# Reading the interface of a minibinder, change by change

The target is a phosphopantetheine-binding protein, or one domain of it, from Actinomycetes.

Target sequence: MSVSYTEIVTTVTAIVARELGIPIEDLAADADLRSVEGADSVKVLRMIARVEREYDVELEDDDVFSAVTVAEVADVVQAALQVQAA

Starting binder sequence: SEEEELIEEIIEEVEEVEEVVEENEEEIEVEEVLEYVRRVANRLERNIPGFDAEDLTRMVLERSRGRPGMRRRMMRYLALGVKFFLVYYRARQ

Co-folded model of the target and the binder:
């Protein structure tokens, strides 16, 4: 059973908001994580690590480098889950 | 900038060490790799205002523990972490 994109976006949003210490409602799925108040590179990578653990996936370095929004992270996660299920 | 040049120098060094670790993983202890990770992180913290060495070290451990090839992965994630930091550093200038 595949995880829906909407569920992934919701989960990633929660993880990111918690790591950055901001309200979930202040984090738009299309916001640039590099520009969010309180964000830095290490915190973003820790968020990715938590996402990897949540879905039991290992994301490619190139995908991590290019995913700059919650929506893009969710896209990468969904693609990784599809590869695992194949 | 001097900080940017330092970060680039560190990336090159880390990538060289990564190759050595990958080729010699069975001969290198996890603790030796962790010590190197801490040394790199501390060097960045000393030279770049606001850099948190403990956060970088923790990220590397969190991503690598429980996975095959932990020593190799620690080096890969260290290299990625410093490269990612450079991206954010440039974006904030």
């Amino acid at each position: 059973m595949s995880v829906s994109y909407t569920e992934i976006v919701t989960t990633v949003t929660a993880i990111v908001a918690r790591e950055l210490g901001i309200p979930i409602e202040d984090l738009a799925a299309d916001a640039d994580l590099r520009s969010v108040e309180g964000a830095d590179s290490v915190k973003v990578l820790r968020m990715i690590a938590r996402v990897e653990r949540e879905y039991d996936v290992e994301l490619e370095d190139d995908d991590v480098f290019s995913a700059v929004t919650v929506a893009e992270v969710a896209d990468v996660v969904q693609a990784a889950l599809q590869v695992q299920a194949a | 900038s001097e900080e940017e040049e330092l970060i680039e120098e560190i990336i090159e060094e880390v990538e060289e060490v990564e190759e050595v670790v990958e080729e010699n993983e069975e001969e290198i202890e996890v603790e030796e790799v962790l010590e190197y990770v801490r040394r790199v992180a501390n060097r960045l913290e000393r030279n770049i205002p606001g850099f948190d060495a403990e956060d970088l070290t923790r990220m590397v451990l969190e991503r690598s523990r429980g996975r095959p090839g932990m020593r190799r992965r620690m080096m890969r994630y260290l290299a990625l972490g410093v490269k990612f930091f450079l991206v954010y550093y440039r974006a904030r200038q």

All structures and binding outcomes here come from computation, not experiment.

## 1. Met59→Thr

Met59, in the binder's third helix, lies against target Leu45 and Arg46. What happens when a shorter, polar threonine replaces it?

Result: The variant is a much better predicted binder than the start and becomes the reference, the design to build on and compare against. Thr59 keeps both contacts, adds target Val42 and hydrogen-bonds to Arg46. Its methyl and hydroxyl groups probably suit this partly nonpolar, partly charged patch.

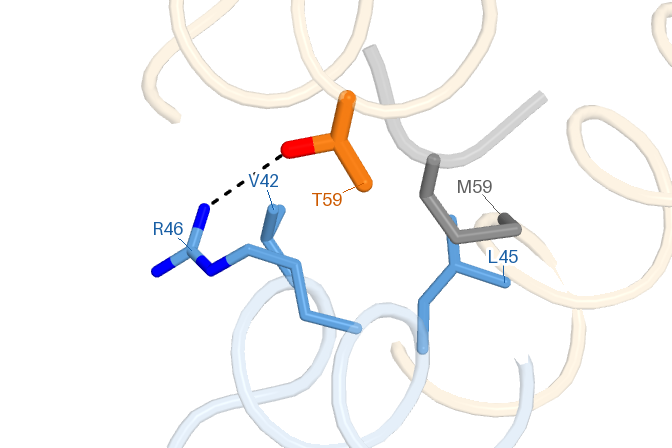
Met59→Thr, with the old side chain in gray, the new one in orange, and target Val42, Leu45 and Arg46 in blue. Each close-up shows one of several predicted models, with close polar atoms joined by dashes; a bond that most other predictions lack is treated as absent in the text.

## 2. Arg76→Tyr

In the binder's fourth helix, Arg76 forms salt bridges with target Glu52, Glu58 and Asp61 and hydrogen-bonds to the Leu59 backbone. How does tyrosine compare?

Result: It ranks far lower, so arginine stays. Tyr76 hydrogen-bonds to target Glu52 and the Leu59 backbone, but the salt bridges are gone. This acidic cluster seems to need a positive partner.

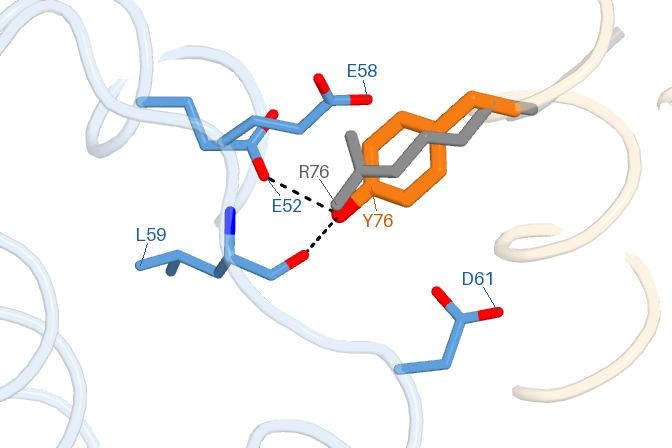
Arg76→Tyr beside target Glu52, Glu58, Leu59 and Asp61.

## 3. Val60→Tyr

Binder Val60, in helix 3, only grazes target Leu45. What does a larger, aromatic side chain do here?

Result: Predicted binding is much weaker, and valine is kept. Tyr60 does settle against Leu45, but binder Arg63 loses its bonds to target Glu19 and the Arg46 backbone and sits near the like-charged Arg50. The ring may crowd its neighbors.

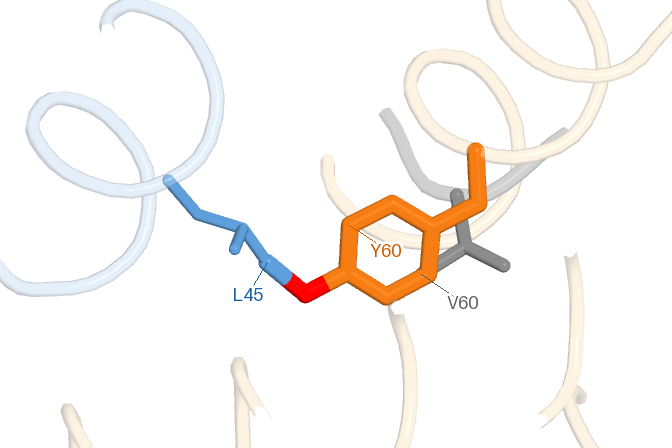
Val60→Tyr with target Leu45.

## 4. Arg73→Lys

Arg73, in binder helix 4, makes marginal contact with target Glu58. Does it matter if lysine supplies the positive charge?

Result: This variant ranks far below the reference and is dropped. Lys73 gains a salt bridge to Glu58, yet binder Thr59 leaves target Val42 and binder Arg63 trades target Glu19 for Glu52. A wider rearrangement may be responsible, since the local contact does not explain the decline.

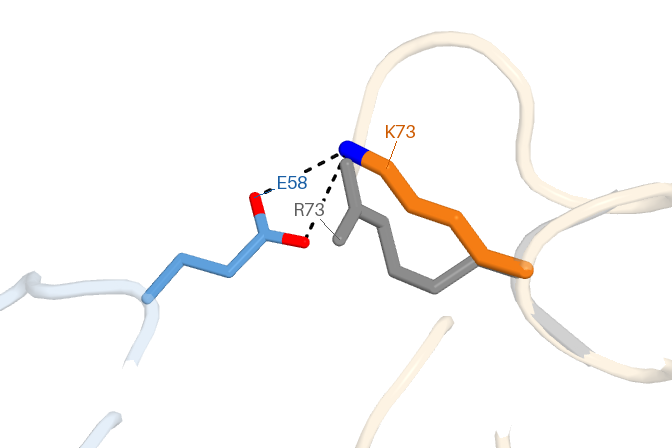
Arg73→Lys near target Glu58, with the old binder overlaid on the new pose.

## 5. Arg72→Glu and Tyr77→Val

In binder helix 4, Arg72 pairs with target Glu58, while Tyr77 rests on target Leu45 and Ala49 and hydrogen-bonds to Glu52. What follows from reversing one's charge and shrinking the other?

Result: The pair is expected to hurt badly, and neither change is kept. Glu72 has no stable partner, Val77 hardly reaches Leu45, and binder Thr59 loses its hydrogen bond to target Arg46. Charge repulsion and lost packing are both plausible causes, but cannot be separated.

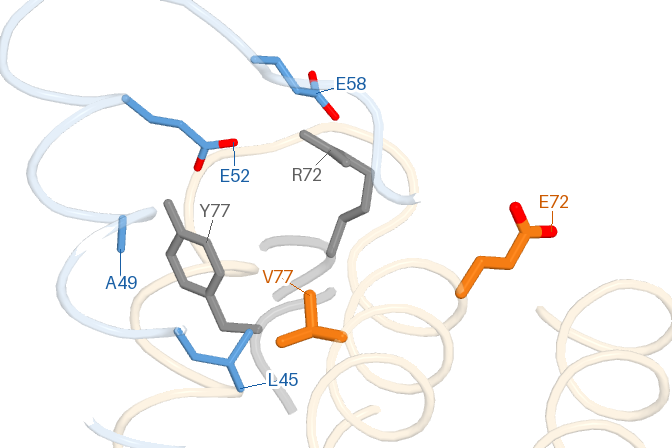
Arg72→Glu and Tyr77→Val with target Leu45, Ala49, Glu52 and Glu58.

## 6. Arg63→Ile

Binder Arg63, in helix 3, forms a salt bridge with target Glu19, touches Ala49 and the like-charged Arg46, and hydrogen-bonds to the latter's backbone. How does nonpolar isoleucine fare?

Result: It ranks about level, leaving the reference unchanged. Ile63 sits against target Leu45 and Ala49, while binder Thr59 loses Leu45. Nonpolar contact and relief from repulsion may offset the missing polar bonds.

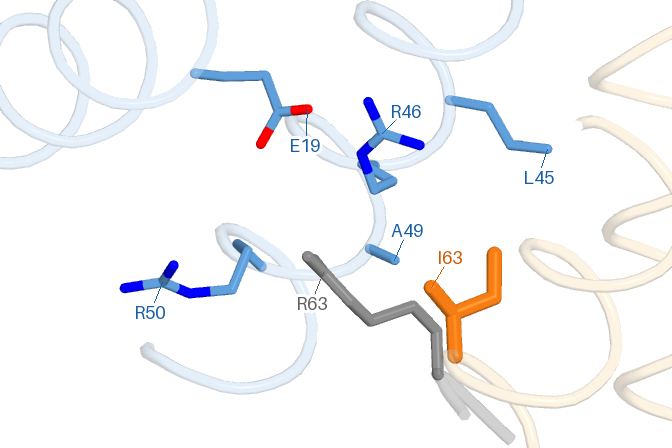
Arg63→Ile among target Glu19, Leu45, Arg46, Ala49 and Arg50.

## 7. Phe51→Arg and Tyr77→Ile

Phe51, in a binder loop, brushes target Ser41, and binder Tyr77 spans target Leu45, Ala49 and Glu52. What do arginine and isoleucine do in their places?

Result: They make a far poorer predicted binder and are set aside. Arg51 finds no lasting contact, Ile77 retains only Leu45, and binder Asp55, Leu56 and Thr59 all lose target Val42. Losing tyrosine's reach may contribute, though either change could be responsible.

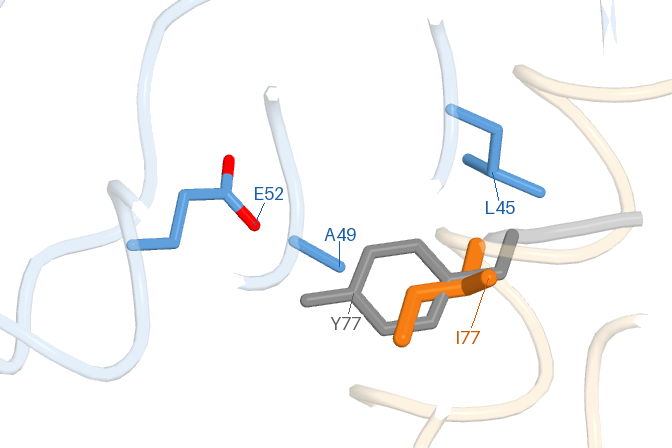
Tyr77→Ile with target Leu45, Ala49 and Glu52.

## 8. Asp55→Trp

Asp55, in binder helix 3, touches target Val42 and forms a salt bridge with Arg46. What if bulky tryptophan takes its place?

Result: Predicted binding is about the same, and aspartate stays. Trp55 lies against both target residues, but the salt bridge disappears, as does binder Thr59's hydrogen bond to Arg46. The ring's broad surface may make up for these losses.

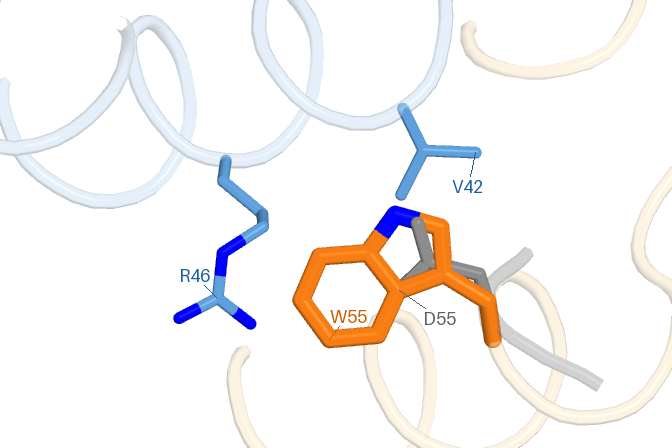
Asp55→Trp beside target Val42 and Arg46.

## 9. Leu56→Ala

Binder Leu56, also in helix 3, leans on target Val42. What is the effect of trimming it to alanine?

Result: The ranking hardly moves, so the reference stands. Ala56 only skims Val42, and binder Arg73 gains a salt bridge to target Glu58. Leucine's contact appears dispensable, perhaps because its neighbors still cover Val42.

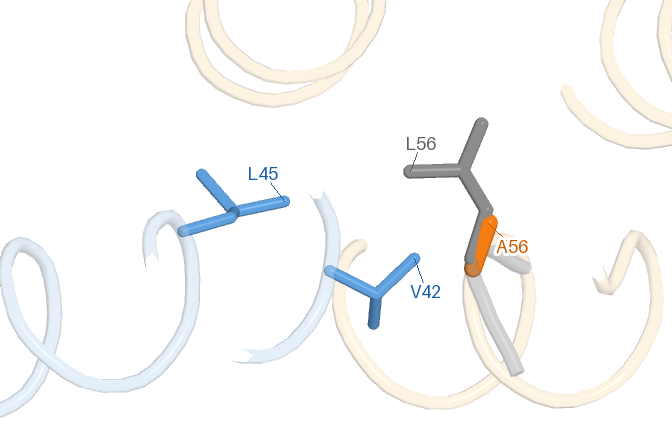
Leu56→Ala with target Val42 and Leu45.

## 10. Arg67→Tyr

Arg67, in the loop between binder helices 3 and 4, pairs with target Asp56 while lying against the positively charged Arg53. How does an uncharged ring compare?

Result: The variant is predicted to bind more tightly and becomes the reference. Tyr67 rests on Arg53 without the Asp56 salt bridge. Binder Arg63 adds a backbone hydrogen bond to target Arg53, and binder Arg73 now pairs with target Glu52 and Glu58. Keeping the Arg53 contact while removing the repulsion is a likely benefit.

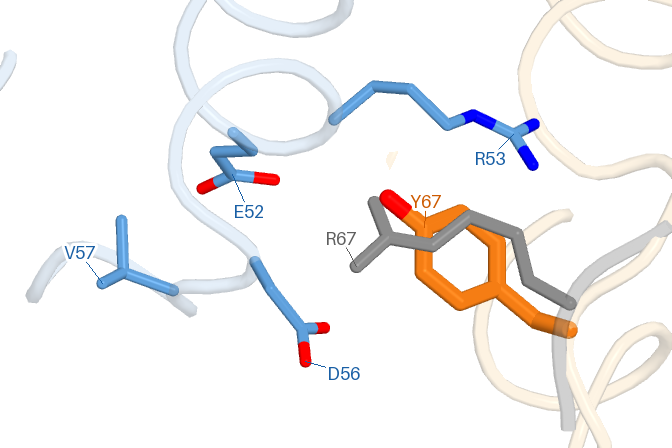
Arg67→Tyr near target Glu52, Arg53, Asp56 and Val57.

## 11. Ala79→Lys and Phe85→Trp

In binder helix 4, Ala79 has no regular target partner, and Phe85 touches target Ser41. What comes of adding a charge at one and enlarging the other?

Result: The pair ranks higher, and both changes enter the reference. Lys79 forms a salt bridge with target Asp61, taking over from binder Lys83. Trp85 only grazes Ser41, and binder Val87 gains target Phe65. The new charge pairing is a plausible reason, but neither change is tested alone.

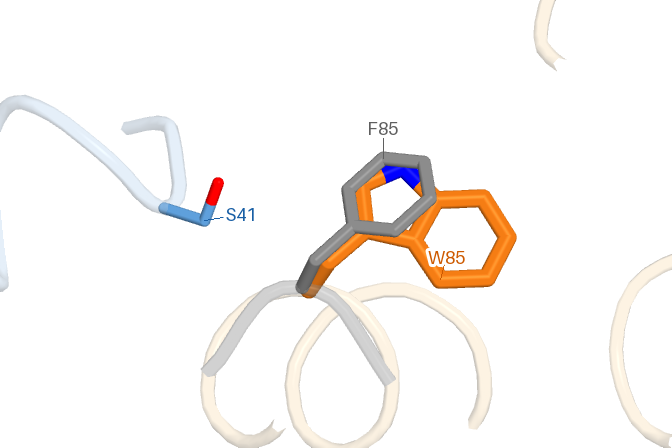
Phe85→Trp beside target Ser41.

## 12. Phe84→Met

Binder Phe84, in helix 4, nestles among target Ser41, Val44, Leu45, Ile48, Val64 and Phe65. How does flexible methionine do in this mostly nonpolar site?

Result: It is a comparable predicted binder, and phenylalanine remains. Met84 reaches only Ser41, Val44 and Phe65, while binder Leu80 gains target Asp61 and binder Trp85 settles onto target Ser41. These adjustments may compensate for the smaller footprint.

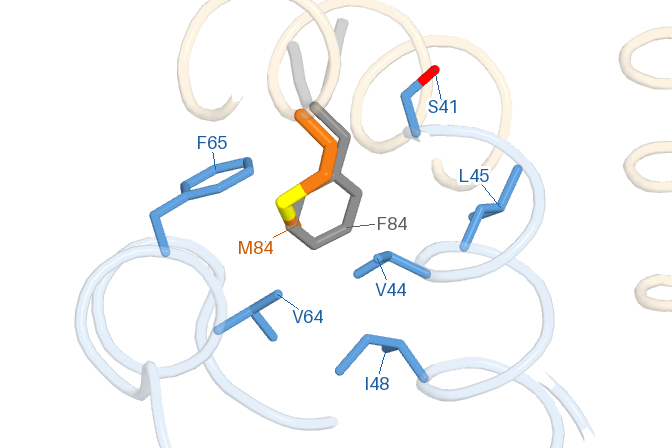
Phe84→Met among target Ser41, Val44, Leu45, Ile48, Val64 and Phe65.

## 13. Arg63→His

Binder Arg63 now contacts target Glu19, Arg46 and Ala49, with a backbone hydrogen bond to Arg53. What happens with the shorter, mostly neutral histidine?

Result: The variant ranks roughly alongside the reference and is not adopted. His63 touches target Ala49 and Arg50 and keeps the bond to Arg53. As with isoleucine, shedding a positive charge near target Arg46 may balance the lost salt bridge.

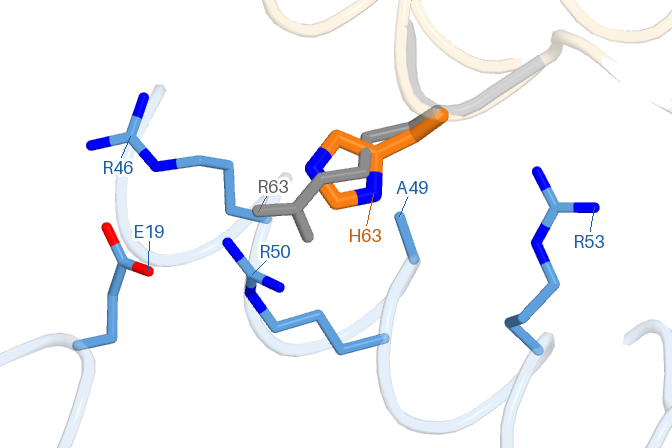
Arg63→His with target Glu19, Arg46, Ala49, Arg50 and Arg53.

## 14. Tyr77→Asn and Arg92→Phe

Binder Tyr77 still meets target Leu45, Ala49 and Glu52, and farther along helix 4, Arg92 hydrogen-bonds to the backbone of target Ala39. How do asparagine and phenylalanine compare?

Result: Together they are expected to hurt, so both are dropped. Asn77 touches only Leu45, and Phe92 scarcely meets Ala39. Each position gives up a hydrogen bond, and either loss, or the reduced packing, could explain the decline.

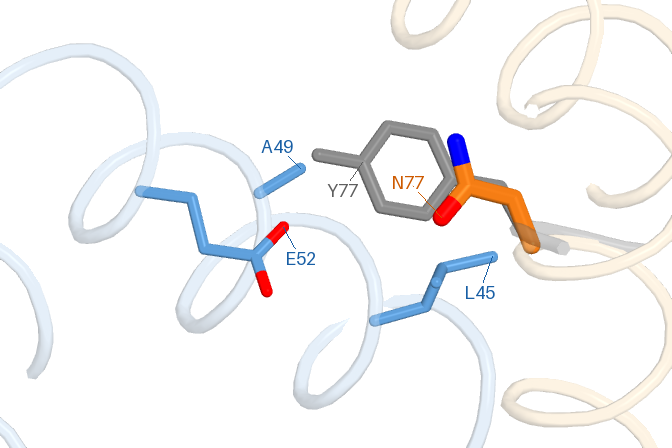
Tyr77→Asn with target Leu45, Ala49 and Glu52.

## 15. Gly81→Tyr

Gly81, in binder helix 4, lies just within reach of target Ser41 and Leu45. What does a large side chain do where there is none?

Result: The variant is predicted to bind more weakly, and glycine stays. Tyr81 contacts target Ser41 and Val42, but binder Asp55 and Leu56 lose Val42, and binder Thr59 no longer nestles against target Arg46. The ring seems to compete with helix 3 for space.

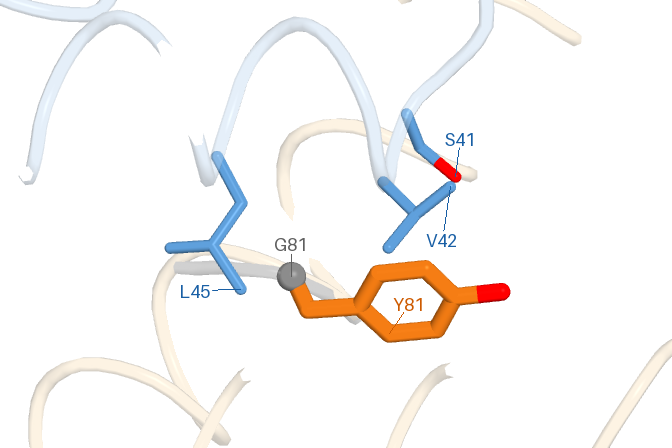
Gly81→Tyr near target Ser41, Val42 and Leu45.

## 16. Phe51→Arg and Asp55→Pro

Binder Phe51 brushes target Ser41 from its loop, while binder Asp55 touches target Val42 and pairs with Arg46. What happens with arginine in the loop and proline in helix 3?

Result: This is a poorer predicted binder, and the reference holds. Arg51 and Pro55 make only glancing contacts, and binder Leu56 and Thr59 lose target Val42. Proline removes the salt bridge and may distort the helix, but Val42 contacts also vanish in the other variant carrying Arg51, so the cause remains open.

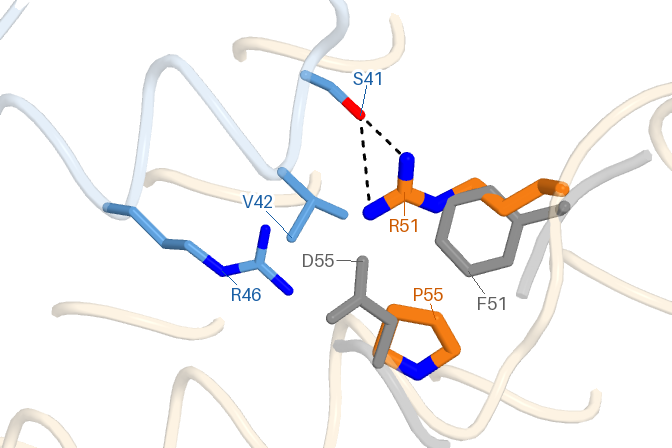
Phe51→Arg and Asp55→Pro with target Ser41, Val42 and Arg46.

## The resulting design

Variant 11 ranks highest overall and is a much better predicted binder than the start, with a confidently modelled interface. It carries Met59→Thr, Arg67→Tyr, Ala79→Lys and Phe85→Trp.

Final binder sequence: SEEEELIEEIIEEVEEVEEVVEENEEEIEVEEVLEYVRRVANRLERNIPGFDAEDLTRTVLERSRGYPGMRRRMMRYLKLGVKFWLVYYRARQ

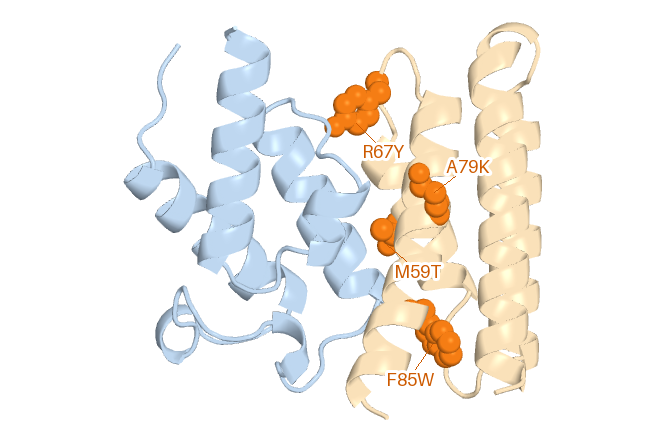
The whole final complex, with the target in pale blue, the binder in pale orange and side chains that differ from the start as orange spheres.

## What this target wants from a binder

The predictions favor matching the target's charges patch by patch. Its acidic Glu52, Glu58 and Asp61 suit positive side chains on binder helix 4, most clearly Arg76, accompanied by Arg72, Arg73 and Lys79. Near the target's basic Arg46 and Arg53, uncharged residues do well: a small, hydrogen-bonding threonine at binder position 59 and an aromatic tyrosine at 67.

Binder Tyr77 and Phe84 cover the nonpolar surface around target Leu45. Every variant lacking Tyr77 ranks lower, though each has a second change, while position 84 also accepts nonpolar methionine. Tryptophan at binder position 55, alanine at 56 and isoleucine or histidine at 63 make little predicted difference.

The predictions argue against bulky rings at binder positions 60 and 81, removing the charge at 76, and treating lysine as equivalent to arginine at 73. They favor new contacts that leave helix 3 seated on target Val42 and Arg46.